# Side-chain chemistry at an antibody interface with a cystatin domain

A surface that mixes aromatic rings, exposed backbone and opposite charges poses a chemical problem: a binder must cover its nonpolar parts without stranding polar groups away from water. Here an antibody Fv faced such a site on a cystatin domain-containing protein from Cyclophyllidea. All structures and binding effects below were computed, and none was measured.

Target sequence: MAMPGGLSKPTCPSAEMKQRLTPTVAAYLKYQLGVEPKHVKIVALSSQIVNGTVYFLKVQHDKGVCHMRVHEELPANGGNLVVENYKEATCSEPLTFF

Starting Fv: VH: QVQLVQSGAEVKKPGASVKVSCKASGYTFTSHYINWMRQAPGQGLEWMGWIYPLDGETKYADKFQGRVTFTLDTSISTAYMELSRLRSDDTAVYYCARAKLLKPYLDYWGQGTLVTVSS VL: DVVMTQSPLSLPVTLGQPASISCRSSQSLDFQGIDTYLHWYLQKPGQSPQLLIYKVSNRASGVPDRFSGSGSGTDFTLKISRVEAEDVGVYYCMQSLERLFTFGQGTKLEIK

Predicted complex (target, then binder):
Amino acid sequence: MAMPGGLSKPTCPSAEMKQRLTPTVAAYLKYQLGVEPKHVKIVALSSQIVNGTVYFLKVQHDKGVCHMRVHEELPANGGNLVVENYKEATCSEPLTFF
Amino acid sequence: QVQLVQSGAEVKKPGASVKVSCKASGYTFTSHYINWMRQAPGQGLEWMGWIYPLDGETKYADKFQGRVTFTLDTSISTAYMELSRLRSDDTAVYYCARAKLLKPYLDYWGQGTLVTVSS
Amino acid sequence: DVVMTQSPLSLPVTLGQPASISCRSSQSLDFQGIDTYLHWYLQKPGQSPQLLIYKVSNRASGVPDRFSGSGSGTDFTLKISRVEAEDVGVYYCMQSLERLFTFGQGTKLEIK
Repeated sequence: MAMPGGLSKPTCPSAEMKQRLTPTVAAYLKYQLGVEPKHVKIVALSSQIVNGTVYFLKVQHDKGVCHMRVHEELPANGGNLVVENYKEATCSEPLTFF
Repeated sequence: QVQLVQSGAEVKKPGASVKVSCKASGYTFTSHYINWMRQAPGQGLEWMGWIYPLDGETKYADKFQGRVTFTLDTSISTAYMELSRLRSDDTAVYYCARAKLLKPYLDYWGQGTLVTVSS
Repeated sequence: DVVMTQSPLSLPVTLGQPASISCRSSQSLDFQGIDTYLHWYLQKPGQSPQLLIYKVSNRASGVPDRFSGSGSGTDFTLKISRVEAEDVGVYYCMQSLERLFTFGQGTKLEIK
């Protein structure tokens, strides 16, 4: 189902997606928290195809909840995962385009 | 309105310890890091470290590691900085300041506490 | 450790004239191209420091629009378009990568 802005319906990420995304999420959180984050869990994911894929993630960790926007570049551009935006969130707060 | 109110000035002898308090009000105490800085007379600002009230986690600047301890009393929204084995060059104004989770910059500061170390 | 270097360290300015303060870091303060962890503080005489600019160019609440910040990577500038008497004090840049905070030496702005 196409949403405004082309954002997919939120889902629980697959084990493969968690494995692929969690290192980038954890590395970003380490910089923001000043220490290695604990109990990092991606609990929801939405995506949008835009010159690669943009993921909007709901992330739980030992100090709270946040939303992250992570861009996966096309393979031709290296296929890198880059955090593009973030915000503090609550557990119940829905994922949106940001 | 957000306030960080620090304890009063102290005079100490070399070798003693000092404990400065920082009482927070006007916000959720566990939502922000408390950072400690000092400023020697006529000198610039120096960061000493932080404590996160939600879980008590601390980070100390290398220069102060082993001499400084940060603690909390969350029931009264108060953070403490204790500096041990004082030397004359620890004479400074000590400040607390807060930084929100995911916003690593100091948006509100305490009024400062002068600690004078003299023989 | 990240080293922050300000210039000038002393800045006498005529009232109503512009002022500019430079801050350089020993390493890039950009994180993944979305955040740049450079902030500016003003310490007025006899007062605690106060947040002036965060993340390079964002004015803190209540800060007049004559203050502006710019820069990227390792080179940053604070500008005051027209200096007023209340702008006197010491200006500090600060980096906050990994929540390891480092201040510049300070720039003392005074009216000549």

Numbering is sequential along each chain, and binder residues are marked heavy or light. Each step modified the parent sequence, the best design so far, and its replacements were kept only where stated.

## 1. Heavy 101 and light 32

Heavy L101→F/light Q32→I was predicted to give a worse binder. Heavy L101 had rested against target L33 and K63, while light Q32 was peripheral. The variant could not be placed reliably, so crowding by the larger ring remained a conjecture.

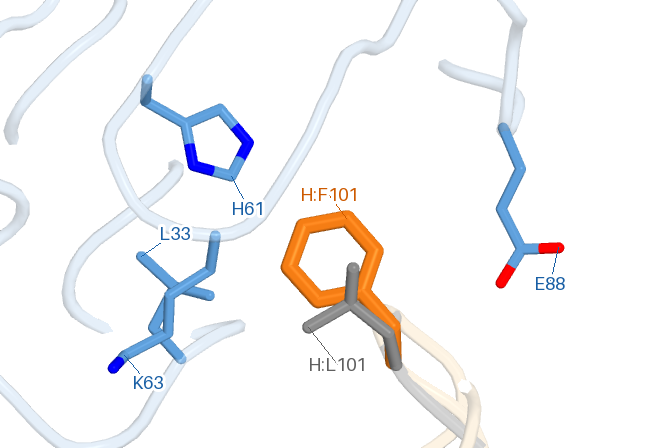
Heavy L101→F, old side chain gray and new orange, with target L33, H61, K63 and E88 in blue. Throughout, dashed lines are the polar contacts of just the one model drawn; the text counts only contacts that most of the models share.

## 2. Heavy 52 and 57

Should the binder carry heavy Y52→L/heavy E57→A, its affinity was expected to hold roughly steady. Leucine preserved tyrosine's packing against target K63. Alanine surrendered a salt bridge to that lysine but also removed a negative charge near target D62, effects that may have cancelled.

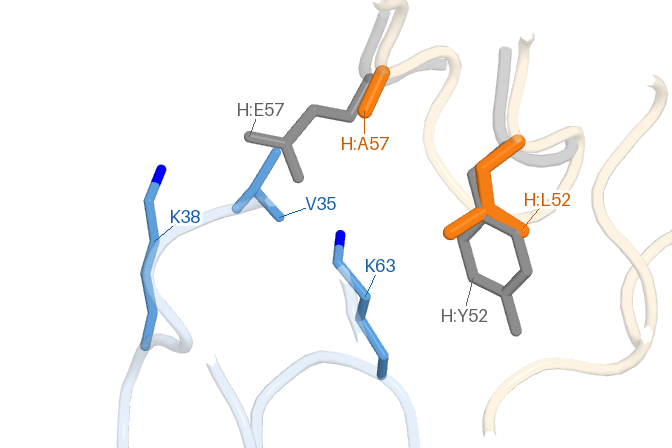
Heavy Y52→L/heavy E57→A with target V35, K38 and K63.

## 3. Light 31 and 99

For light F31→I/light R99→H, the model expected binding to fall sharply. Light F31 had lain against target Y28 and Y31, and light R99 had hydrogen-bonded to the backbone of target Q32. No dependable structure emerged, and either loss could have been responsible.

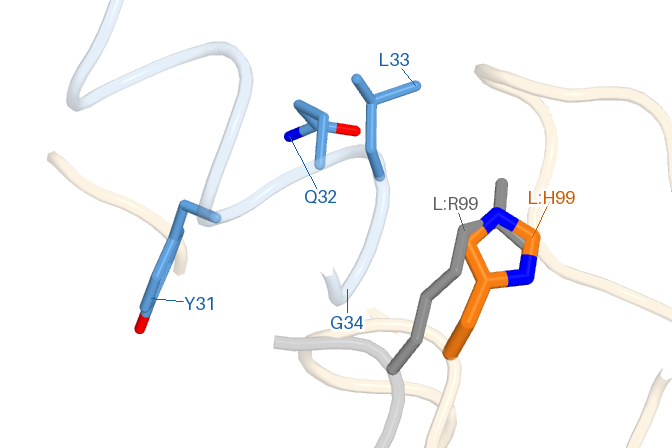
Light R99→H with target Y31, Q32, L33 and G34.

## 4. Heavy 104 and light 99

Against the parent sequence, heavy P104→N/light R99→I lost heavily on predicted binding. Isoleucine cannot reproduce arginine's side-chain hydrogen bond. The proline had only grazed target Q32 but may have stiffened its own loop. The variant's placement was too uncertain to test either idea.

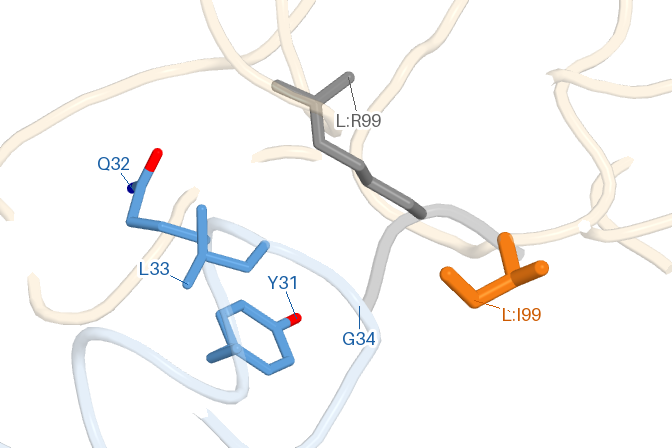
Light R99→I beside target Q32, L33 and G34.

## 5. Light 31 and 99

Light F31→L/light R99→H was modelled as a poorer binder, without a trustworthy complex. The penalty was smaller than in step 3, which shared the histidine, suggesting that leucine substituted better than β-branched isoleucine beside target Y28 and Y31.

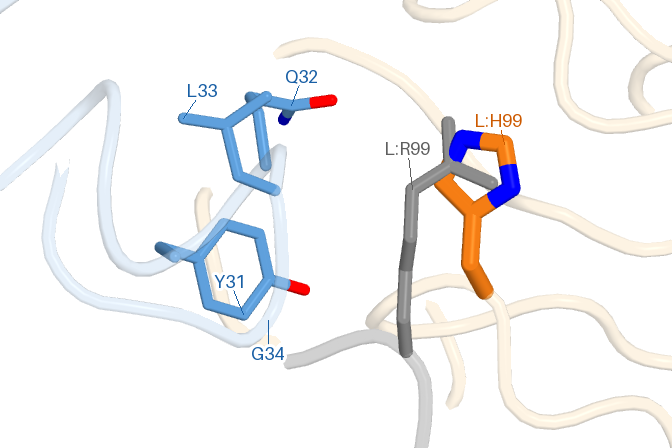
Light R99→H near target Y31, Q32, L33 and G34.

## 6. Heavy 57 and 59

With heavy E57→I/heavy K59→Q, affinity was expected to drop steeply, and no binding geometry was established. Heavy K59 had hydrogen-bonded to the backbone of target G34. Since step 2 tolerated losing the glutamate, the lysine's removal or isoleucine's bulk seemed the likelier cause.

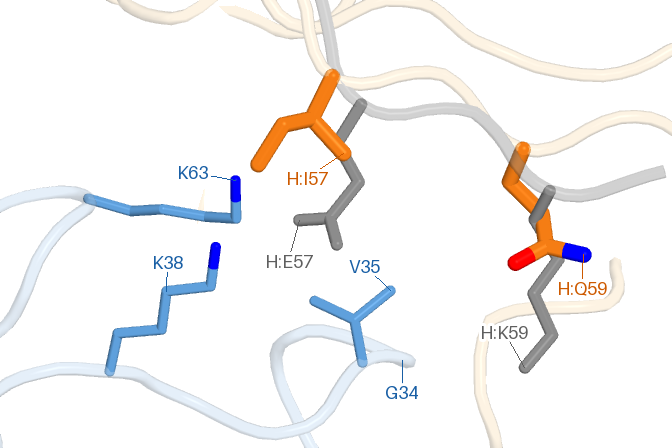
Heavy E57→I/heavy K59→Q with target G34, V35, K38 and K63.

## 7. Heavy 102 and light 32

For heavy L102→D/light Q32→L, the model anticipated much weaker binding. Heavy L102 had nestled against target Q32, Y86 and E88. Aspartate there would plausibly be costly to bury and repelled by the glutamate, although no reliable structure was available to show this.

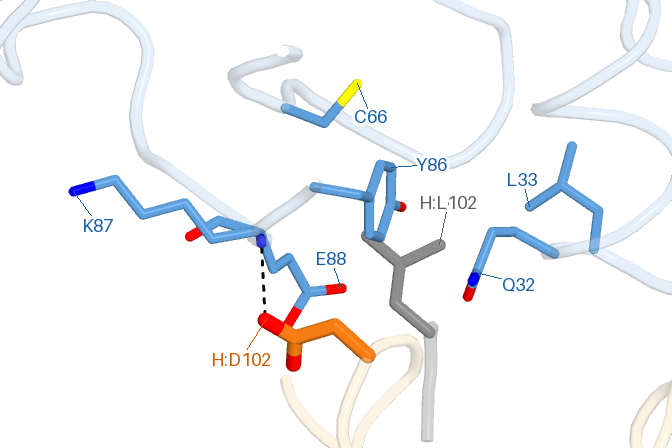
Heavy L102→D among target Q32, Y86 and E88.

## 8. Heavy 54 and light 98

Against the parent sequence, heavy L54→Q/light E98→F won on predicted binding and was carried forward. Glutamine kept the packing against target K63 and added a hydrogen bond to the backbone of target D62. Phenylalanine extended contact from target Y31 to K30, whose ring and methylene chain, respectively, suit a nonpolar neighbour. Either replacement could have supplied the gain.

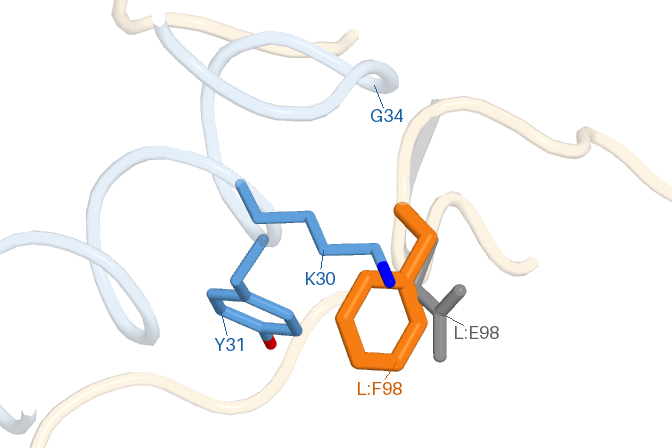
Light E98→F with target K30, Y31 and G34.

## 9. Heavy 52 and light 99

Heavy Y52→Q/light R99→T was predicted to make a far worse binder, and its orientation was unresolved. Threonine was probably too short to reach the backbone of target Q32 as arginine had, while glutamine may have covered target K63 less well than tyrosine.

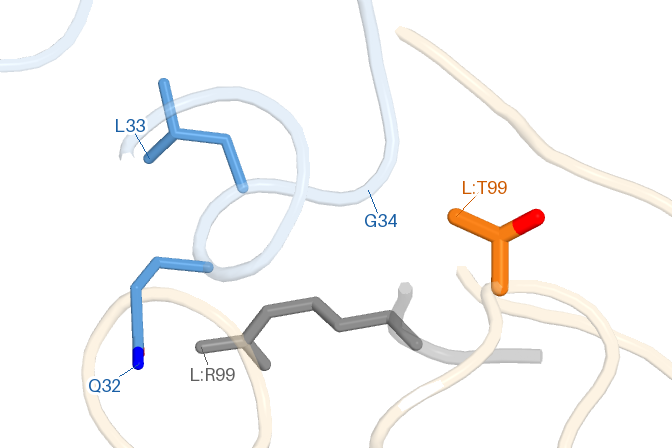
Light R99→T, laid onto the earlier design's pose, with target Q32, L33 and G34.

## 10. Heavy 102 and light 98

Should the binder carry heavy L102→Y/light F98→S, little change in affinity was expected. Tyrosine retained leucine's packing partners, reached target C66, and hydrogen-bonded to target H61 and the V65 backbone. Serine gave up the ring's packing against target K30 and Y31. A gain at one position may have masked a loss at the other.

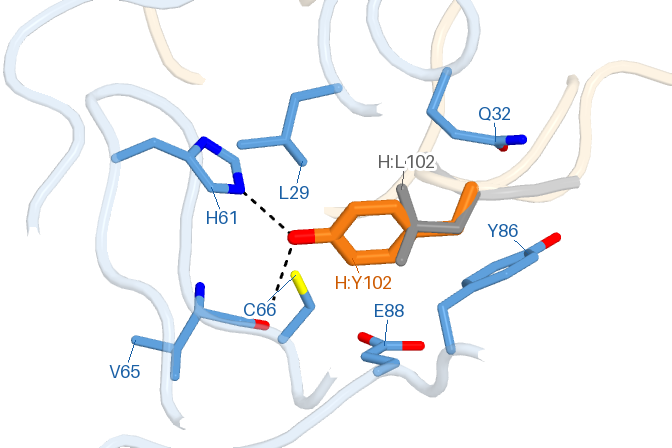
Heavy L102→Y among target H61, V65, C66 and Y86.

## 11. Heavy 54 and light 32

For heavy Q54→R/light Q32→L, the model expected binding to fall. Arginine shifted a hydrogen bond from the backbone of target D62 to that of K63. Leucine exchanged a hydrogen bond to the backbone of target V83 for packing against target Y28 and V83. Placing a positive charge beside target K63 may have contributed, but its effect was not isolated.

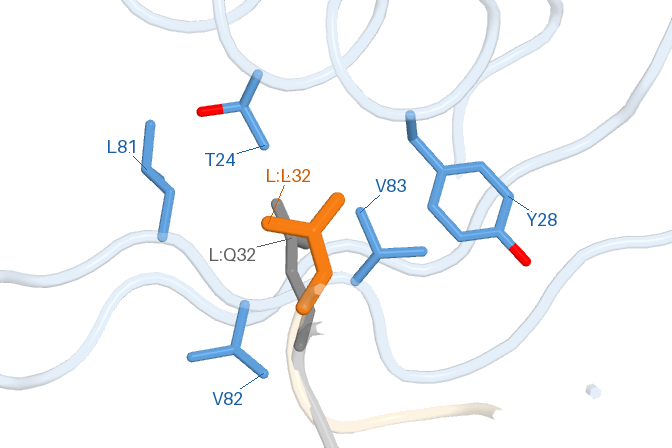
Light Q32→L with target Y28, L81, V82 and V83.

## 12. Heavy 55 and light 98

Heavy D55→F/light F98→I fell far behind the parent sequence in predicted binding and yielded no credible complex. The pair removed both a carboxylate that formed a salt bridge with target K63 and the ring covering target K30 and Y31. Both losses may have mattered.

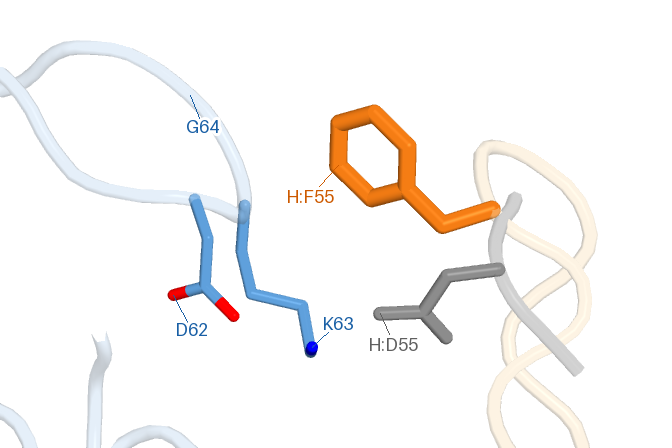
Heavy D55→F beside target D62, K63 and G64.

## 13. Heavy 100 and light 37

Heavy K100→Y/light Y37→F was computed to be a weaker binder. At heavy 100, only packing remained where a salt bridge to target E88 had been. Without its hydroxyl, light 37 lost its hydrogen bonds to target Q32 and Y86. Packing apparently did not repay these polar losses.

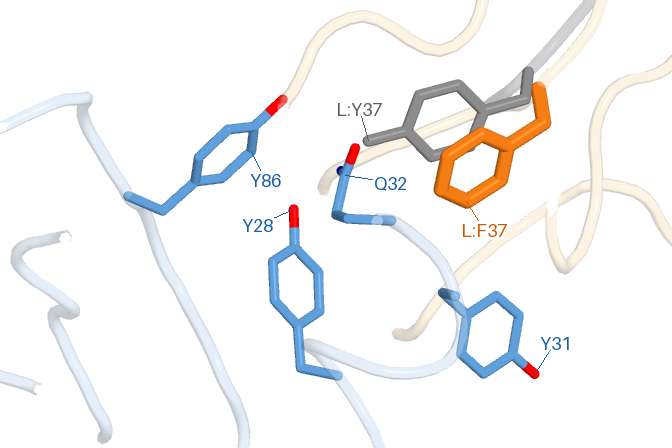
Light Y37→F with target Y28, Y31, Q32 and Y86.

## 14. Heavy 103 and light 35

With heavy K103→E/light D35→F, affinity was expected to rise, and both replacements entered the parent sequence. The lysine had scarcely met the target, whereas glutamate packed against and hydrogen-bonded to target Y86. Phenylalanine relinquished aspartate's bond to that tyrosine but spread across target Y28, V83, E84 and Y86. The heavy chain thus seemed to inherit a polar role as the light chain covered more surface, although heavy K100 lost its salt bridge.

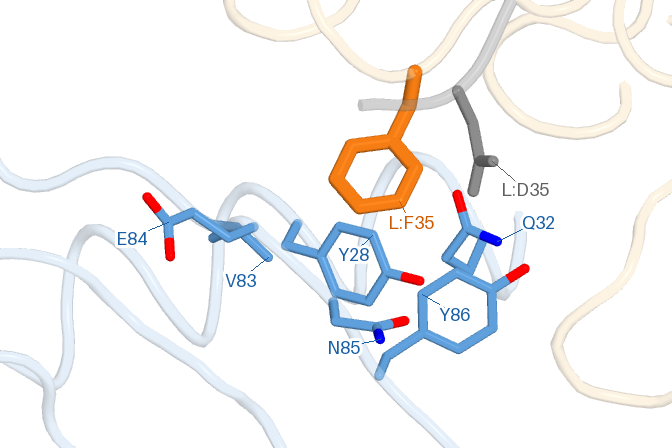
Light D35→F with target Y28, V83, E84 and Y86.

## 15. Light 32 and 34

For light Q32→L/light I34→V, the model expected binding to rise, and the pair was retained. Leucine lost glutamine's side-chain hydrogen bonds but packed against target A27 and Y28, while valine met target E84. Both formed main-chain hydrogen bonds with target V83, suggesting that the loop had settled against the strand. The same leucine had accompanied predicted losses in steps 7 and 11, so its context appeared to matter.

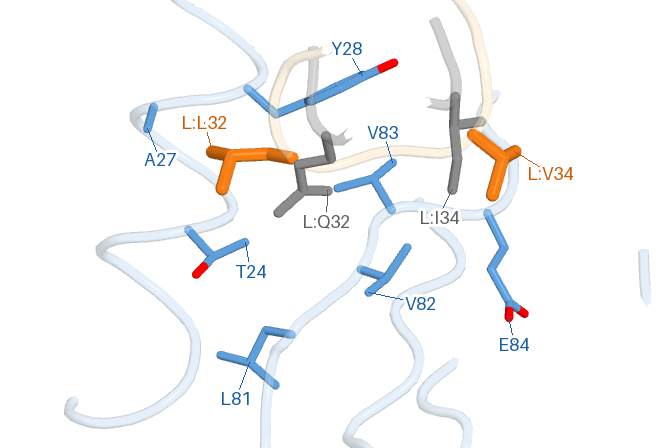
Light Q32→L/light I34→V with target A27, Y28, V83 and E84.

## 16. Light 34 and 35

Against the parent sequence, light V34→G/light F35→D lost on modelled binding. Glycine lost the main-chain bond to target V83, perhaps through added flexibility. Aspartate restored a hydrogen bond to target Y86 but forfeited the ring's packing against target N85 and Y86.

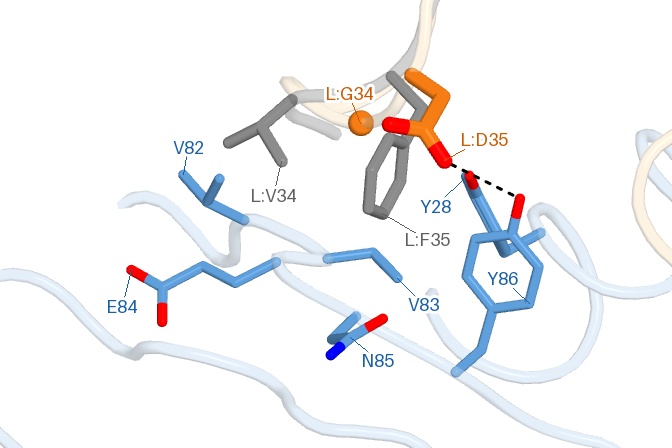
Light V34→G/light F35→D with target V83, E84, N85 and Y86.

## 17. Light 34 and 98

Light V34→L/light F98→E was predicted to give a much poorer binder. Leucine still touched target V83 and E84, but the main-chain bonds from light 32 and 34 disappeared, possibly because the longer side chain displaced the loop. Glutamate kept contact with target Y31 but lost the backbone bond to it and the packing against target K30.

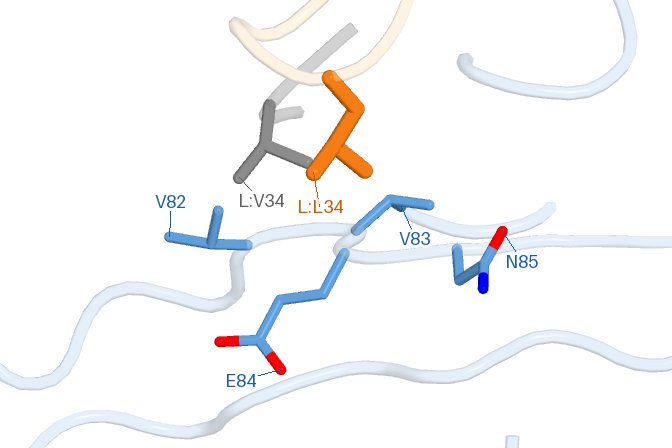
Light V34→L beside target V82, V83, E84 and N85.

## 18. Heavy 54 and light 98

Should the binder carry heavy Q54→L/light F98→N, its affinity was expected to fall greatly. The variant's position was indeterminate. Heavy Q54 had by now only brushed target D62 and K63, so removing the ring from target K30 and Y31 was the more plausible, though unproven, cause.

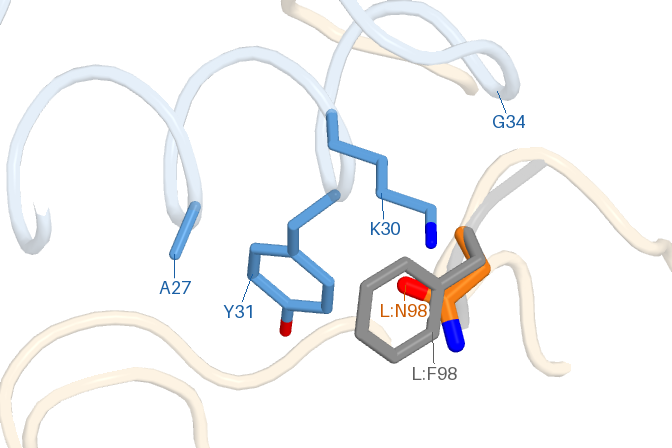
Light F98→N, laid onto the earlier design's pose, with target A27, K30, Y31 and G34.

## The resulting design and the preferences of the site

The best design came from step 15 and carried heavy L54→Q/K103→E and light Q32→L/I34→V/D35→F/E98→F. It was predicted to bind far better than the starting Fv, through a confidently modelled interface.

Final Fv: VH: QVQLVQSGAEVKKPGASVKVSCKASGYTFTSHYINWMRQAPGQGLEWMGWIYPQDGETKYADKFQGRVTFTLDTSISTAYMELSRLRSDDTAVYYCARAKLLEPYLDYWGQGTLVTVSS VL: DVVMTQSPLSLPVTLGQPASISCRSSQSLDFLGVFTYLHWYLQKPGQSPQLLIYKVSNRASGVPDRFSGSGSGTDFTLKISRVEAEDVGVYYCMQSLFRLFTFGQGTKLEIK

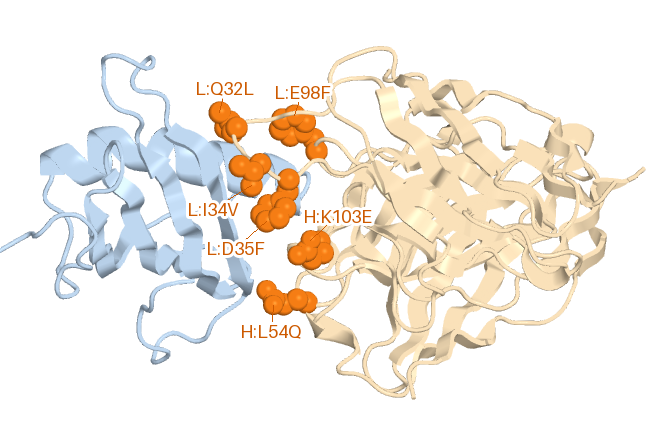
The final complex, with the target pale blue, the binder pale orange and side chains that differ from the start as orange spheres.

Because replacements came in pairs, preferences at single positions remained inferences. Over the target's helix and neighbouring strand, the predictions favored nonpolar cover: phenylalanine at light 31, 35 and 98, with leucine at light 32 and a compact valine at light 34, whose backbones paired with target V83. Heavy 101 suited leucine, and heavy 102 a large uncharged side chain.

Around this packing, they favored specific polar partners: light R99 for the backbone of target Q32, light Y37 for target Q32 and Y86, heavy E103 for target Y86, and heavy D55 for target K63. Heavy Y33 and W50 also lined the interface but were never varied, while heavy 52 and 57 tolerated leucine and alanine together.

The predictions disfavored every pair that removed light R99. They also weighed against pairs that put aspartate at heavy 102, phenylalanine at heavy 55 or 101, arginine at heavy 54, or glycine or leucine at light 34, and against giving up the ring at light 98 without compensating contacts elsewhere.